Side-chain changes in an antibody Fv against Antitoxin

The binder covers a patch of Antitoxin made of loops and neighbouring helices. The loops offer exposed backbone for hydrogen bonding and a prominent arginine, while the helical side offers nonpolar surface bordered by glutamates.

Target sequence: MAIVVNDKIMHGEPIIKGTRVPVKIVLGSLAGGMTYDEVIEEYEVTFQDILACLEFAAKQIAEEEIHILSE

Starting Fv: VH: EVQLVESGGGLVQPGGSLRLSCAASGFTLSNKEMNWVRQAPGKGLEWVGQITLKAYGYTTHYAESVKGRFTISRDDSKNSLYLQMNSLKTEDTAVYYCARFLINHPYFDYWGQGTTVTVSS VL: DIVMTQTPLSLSVTPGQPASISCKSSQSFPEVIAKLILNWVLQKPGQSPQRLIYEVSKLASGVPDRFSGSGSGTDFTLKISRVEAEDVGVYYCMQTGNDYTFGQGTKLEIK

Numbering runs sequentially along each chain and follows no antibody scheme. Binder residues carry the prefix VH or VL, and residues without a prefix belong to the target. The structures and the direction of every shift in binding come from computation, and no measurement confirms them.

In the starting model, VL CDR1 and CDR3 lie along the target loop from D7 to H11. VH CDR2 sits over I25, VH CDR3 reaches from R20 to Y43 and E44, and VH CDR1 meets E42. Each design is made from the running best, initially the starting Fv, and compared with it.

1. Q: After VL G97L and VL N98D, does the binder bind the target more or less avidly?
A: Far less avidly, the prediction says. Beforehand, VL G97 pairs backbone to backbone with M10, and VL N98 hydrogen-bonds to the backbone of D7, I9, M10 and H11. The variant cannot be placed reliably, so its contacts are unknown, and this design cannot divide the blame between the changes.

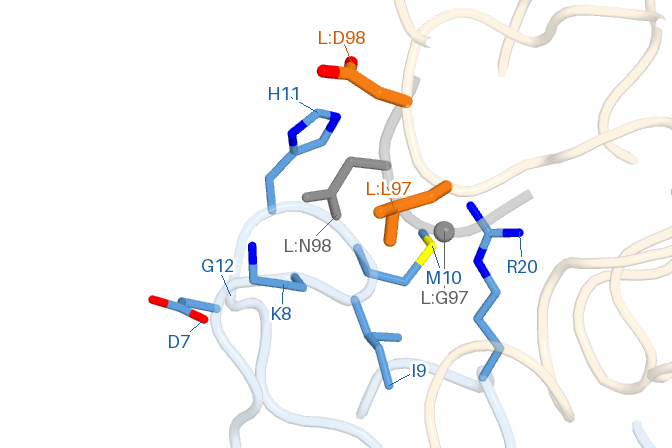
VL G97L and VL N98D beside target D7 to G12 and R20, with old side chains gray, new ones orange and target residues blue. Each close-up shows one of several predicted models, with close polar atoms joined by dashes; the text counts only contacts that most of the models share.

2. Q: Would VL N98D alone make a stronger or a weaker candidate for binding?
A: Much weaker, by prediction. Again no trustworthy placement emerges. Asparagine's amide both donates and accepts hydrogen bonds, whereas charged aspartate only accepts them, which probably suits this stretch of backbone poorly.

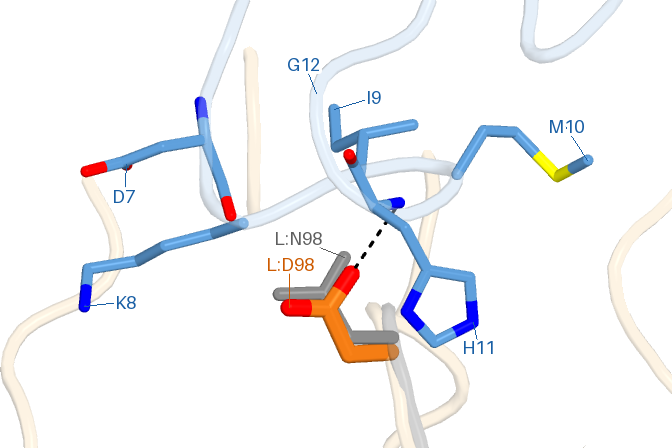
VL N98D beside the target loop from D7 to G12.

3. Q: How do VH I103W and VL L36Y together change binding?
A: They are predicted to erode it. The tryptophan keeps the isoleucine's contacts with I25 and Y43 but trades V21 for M10 and P22. The tyrosine keeps T19, leaves I9 and hydrogen-bonds to the G18 backbone. Both rings find partners, so the contacts do not explain the decline.

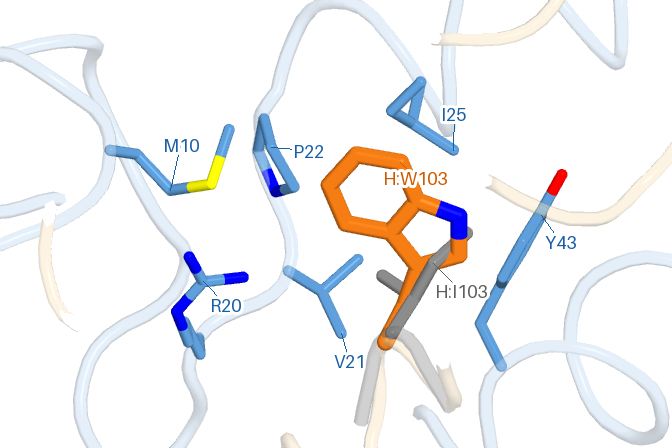
VH I103W among target M10, V21, P22, I25 and Y43.

4. Q: After VL N98S, does the binder hold the target more or less avidly?
A: Less avidly, in the model. Serine keeps the contact with H11 and the hydrogen bond to its backbone, but loses the bonds to D7, I9 and M10. It is probably too short to span the loop as asparagine does.

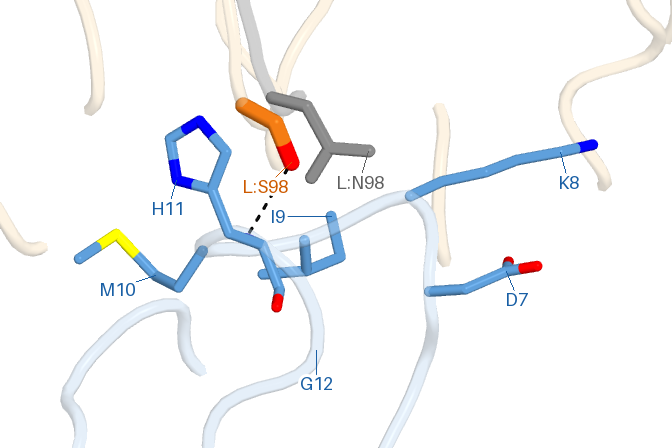
VL N98S next to target D7 to G12.

5. Q: Would the VH L53E variant be a stronger or a weaker candidate?
A: Stronger, as computed, and it becomes the running best. Glutamate rests against I25 as leucine does. Elsewhere, VH Y56 and VL G97 gain backbone hydrogen bonds to K24 and R20 respectively, VH I103 moves from V21 and I25 to P22, and VH E33 loses its salt bridge with R20. The benefit may come from this resettling, since the local contact does not explain it.

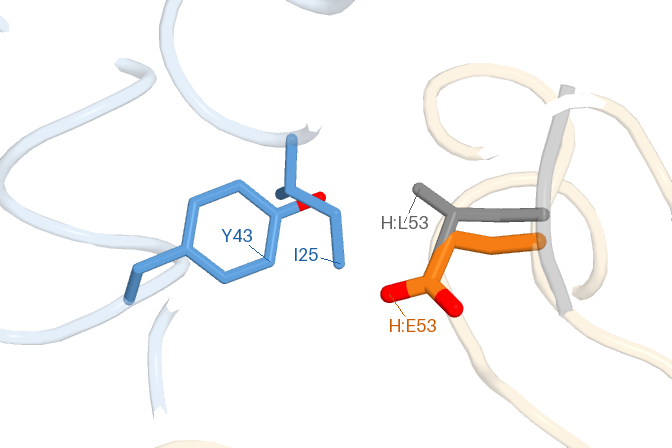
VH L53E with target I25 and Y43.

6. Q: What do VH L29F and VL V32D do to binding?
A: They boost predicted binding, and both are carried forward. Neither position has a lasting target contact before or after. Among other shifts, VH I103 regains I25, the VL N98 backbone bonds to R20, and VL L36 exchanges I9 for G18. The effect is presumably indirect, perhaps through the shape of the CDR1 loops, and neither change can be credited alone.

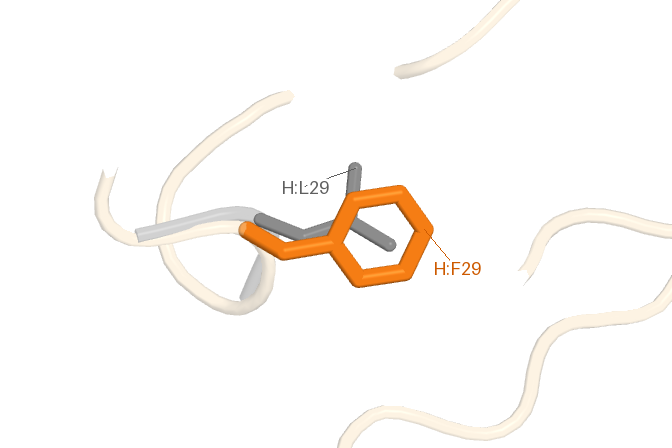
VH L29F, with no target residue near enough to draw.

7. Q: After VL G97Q, is binding more or less avid?
A: Far less avid, by prediction. The backbone bonds to M10 and R20 survive, and glutamine adds a bond to the K8 backbone. However, VL S28 loses its bond to K8 and VL N98 its bond to D7. A side chain in place of glycine seems to disturb the neighbours' hold on the loop.

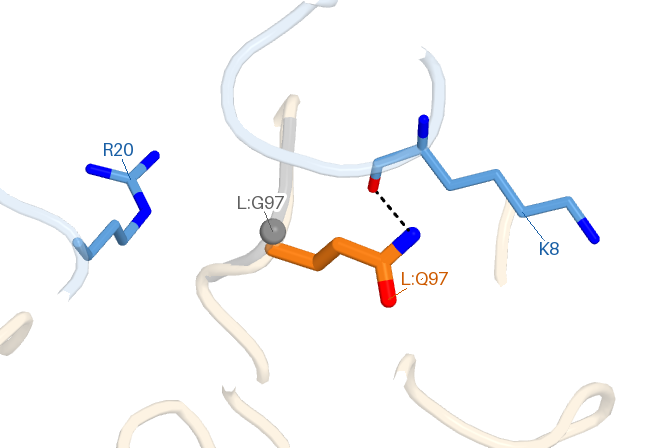
VL G97Q with target K8 and R20.

8. Q: Would VL G97L with VL N98D, now on the current running best, be a stronger or a weaker candidate?
A: Much weaker, the model suggests. Leucine keeps glycine's backbone bonds and lies against K8 and I9. Aspartate bonds to H11 but lacks asparagine's bonds to D7, I9 and M10, and VL S28 again loses its bond to K8. Added nonpolar contact apparently cannot replace that network.

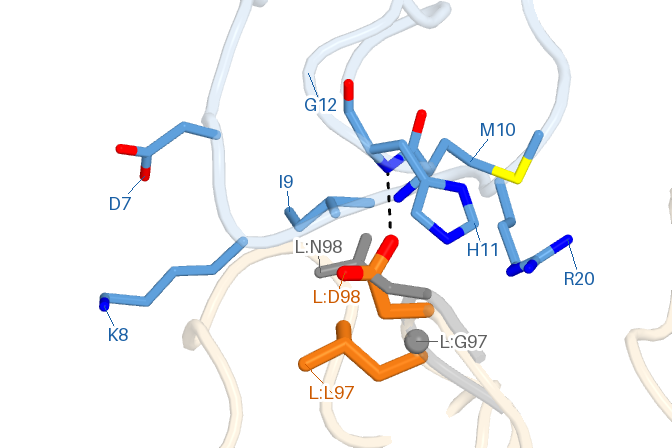
VL G97L and VL N98D alongside target D7 to G12 and R20.

9. Q: How does VH A55Y change binding?
A: It leaves predicted binding about as is, so it is not kept. Tyrosine retains alanine's contacts with G28 and S29, gives up I25, reaches M34 and bonds to the G32 backbone. Meanwhile VH I103 loses I25 and VL Y100 its bond to R20, so gains and losses may cancel.

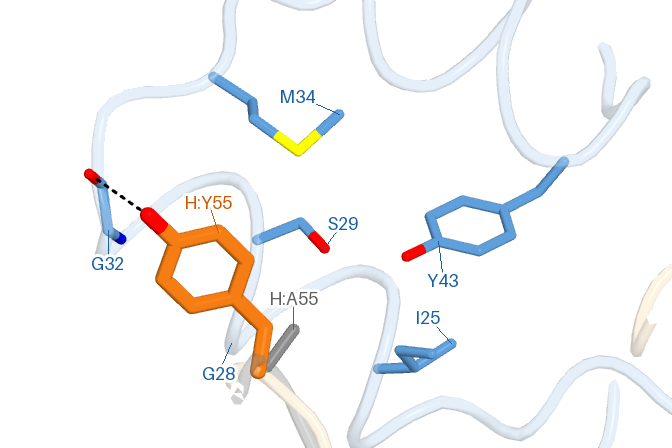
VH A55Y near target I25, G28, S29, G32 and M34.

10. Q: After VH N31E, does the binder bind more or less avidly?
A: Less avidly, as modelled. The neutral asparagine rests against E42. Glutamate keeps that contact but brings one negative charge close to another, making repulsion the likely cause.

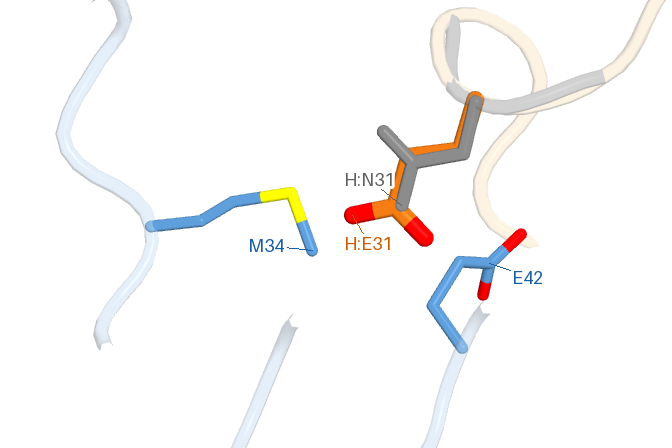
VH N31E with target M34 and E42.

11. Q: Would the VL N98F variant be a stronger or a weaker candidate?
A: It is expected to be far weaker. The ring touches M10 and H11, but all of asparagine's hydrogen bonds to the loop disappear. Phenylalanine has no polar group to offer, which probably leaves the target backbone short of partners.

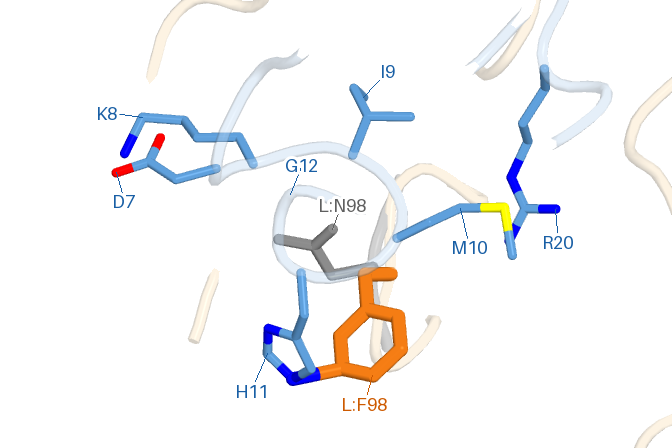
VL N98F beside target D7 to G12 and R20.

12. Q: What do VH Y56N and VH N104L do to binding?
A: They sharply erode it in the prediction. Tyrosine spreads over M10, P22, K24 and I25, whereas the smaller asparagine reaches only I25. Leucine at VH 104 touches Y43 and E44 but gives up the hydrogen bond to E44. Either loss could matter, and this design does not separate them.

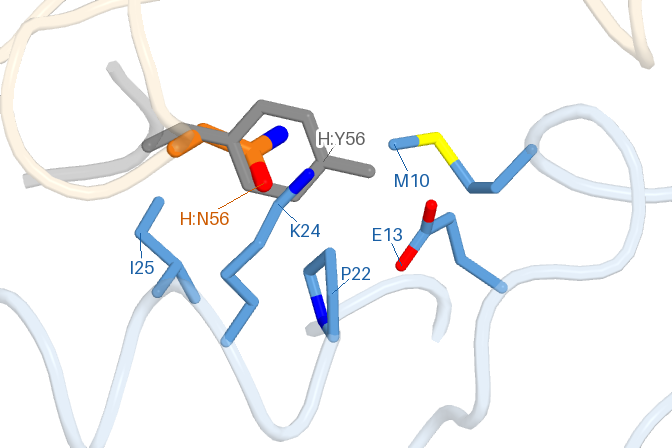
VH Y56N among target M10, E13, P22, K24 and I25.

13. Q: After VL S28Y, is binding more or less avid?
A: Apparently neither; predicted binding looks unchanged, and the running best stays. The backbone bond to K8 goes and tyrosine only grazes that residue, but VL P30 now meets K8, which may compensate.

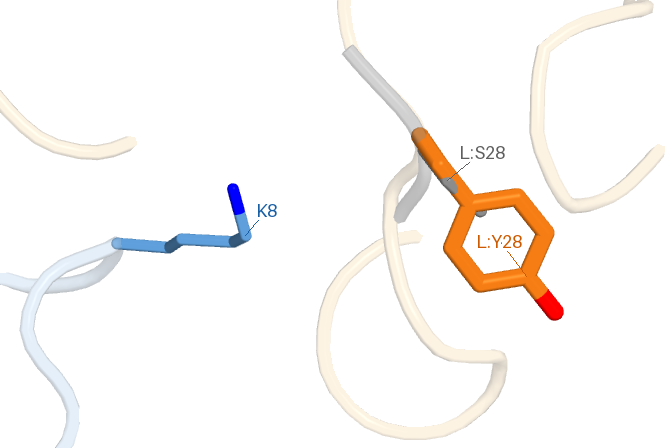
VL S28Y next to target K8.

14. Q: Would VL N98H give a stronger or a weaker candidate?
A: A much weaker one, as computed. Histidine touches K8 and H11 and bonds to the K8 backbone, but misses asparagine's bonds to D7, I9, M10 and H11. Polarity alone seems insufficient, since the ring holds its donor and acceptor in a different geometry.

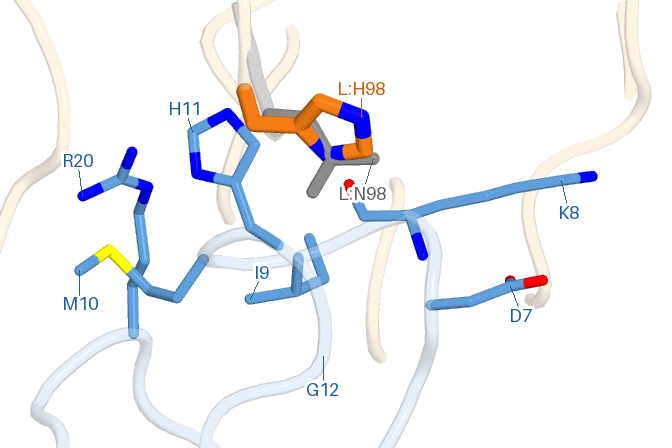
VL N98H with target D7 to G12 and R20.

15. Q: How does VL N98D alone change binding on the current running best?
A: It erodes modelled binding. Aspartate keeps the bonds to the I9, M10 and H11 backbone, but those to D7 and R20 are lost. The missing amide donor may explain the loss at D7. The drop is smaller than in design 8, suggesting that VL G97L does harm of its own there.

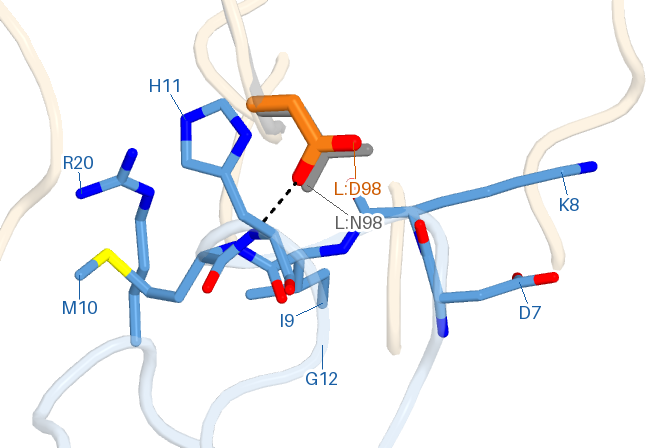
VL N98D near target D7 to G12 and R20.

16. Q: After VL N98L, does the binder bind more or less avidly?
A: Far less avidly, by prediction. Leucine is close to asparagine in size and still touches K8 and H11, but makes none of its hydrogen bonds. VL S28 and VL G97 also lose their bonds to K8 and R20 respectively. Filling the space is apparently not enough.

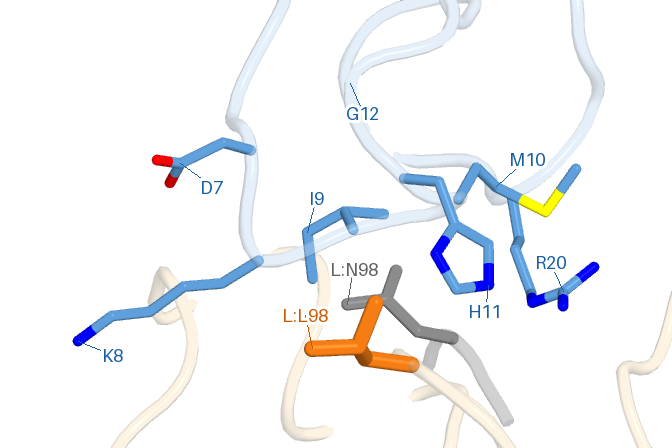
VL N98L alongside target D7 to G12 and R20.

17. Q: Would the VH P106G variant be a stronger or a weaker candidate?
A: Stronger, the model indicates, and it becomes the running best. Proline leans on R20, while glycine hardly reaches it. The VH I103 backbone now bonds to R20, VH N104 switches its hydrogen bond from E44 to the Y43 backbone, and VL L36 regains I9. Removing the rigid ring may let VH CDR3 settle better around the arginine.

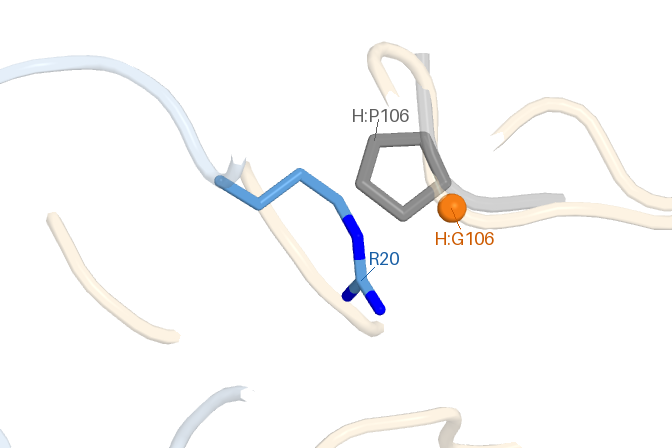
VH P106G beside target R20.

18. Q: How do VH A55H and VL S28E change binding?
A: They leave computed binding about as is, and neither is kept. Histidine retains G28 and S29, adds G32 and bonds to the G28 backbone. Glutamate preserves serine's bond to K8, which uses the binder's backbone and needs no particular side chain. The extra contacts bring no evident benefit.

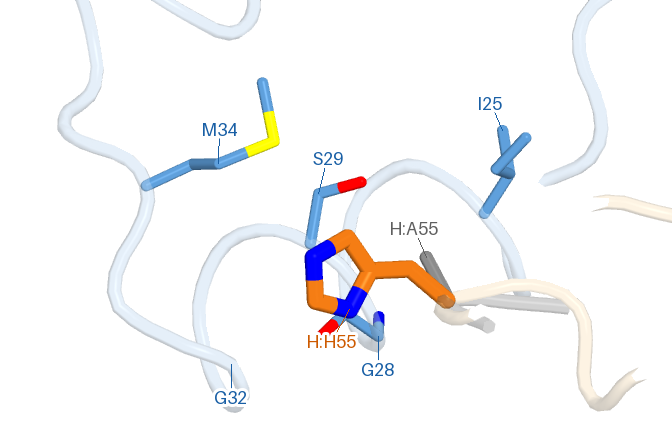
VH A55H near target I25, G28, S29, G32 and M34.

The overall best is design 17, which carries VH L29F, VH L53E, VH P106G and VL V32D. It is predicted to bind far better than the start, and its interface is modelled with confidence.

Final Fv: VH: EVQLVESGGGLVQPGGSLRLSCAASGFTFSNKEMNWVRQAPGKGLEWVGQITEKAYGYTTHYAESVKGRFTISRDDSKNSLYLQMNSLKTEDTAVYYCARFLINHGYFDYWGQGTTVTVSS VL: DIVMTQTPLSLSVTPGQPASISCKSSQSFPEDIAKLILNWVLQKPGQSPQRLIYEVSKLASGVPDRFSGSGSGTDFTLKISRVEAEDVGVYYCMQTGNDYTFGQGTKLEIK

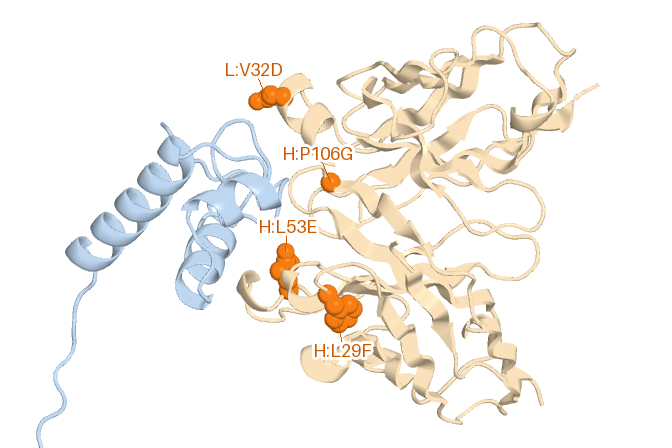
The whole final complex, with the target pale blue, the binder pale orange and the side chains that differ from the start as orange spheres.

The predictions favor, above all, a binder that hydrogen-bonds to the target backbone from D7 to H11. Asparagine at VL 98 does this better than aspartate, serine, histidine, leucine or phenylalanine. Beside it, VL 97 is best left as glycine, pairing its backbone with M10.

Around P22 and I25, the favored design places an aromatic ring at VH Y56 and an aliphatic side chain at VH I103. Polar VH N104 and VH H105 bond to Y43 and E44, and VH K32 forms a salt bridge with E42. These roles rest on modelled contacts and, in some cases, paired changes, so they are less certain. The predictions also favor glutamate at VH 53, flexible glycine at VH 106 near R20, and VH F29 together with VL D32 away from direct contact.

VH 55 and VL 28 accept larger side chains without predicted gain. The changes to avoid are replacing the VL 98 amide, adding bulk at VL 97 and putting a negative charge at VH 31 beside E42, along with the pairs VH I103W with VL L36Y and VH Y56N with VH N104L.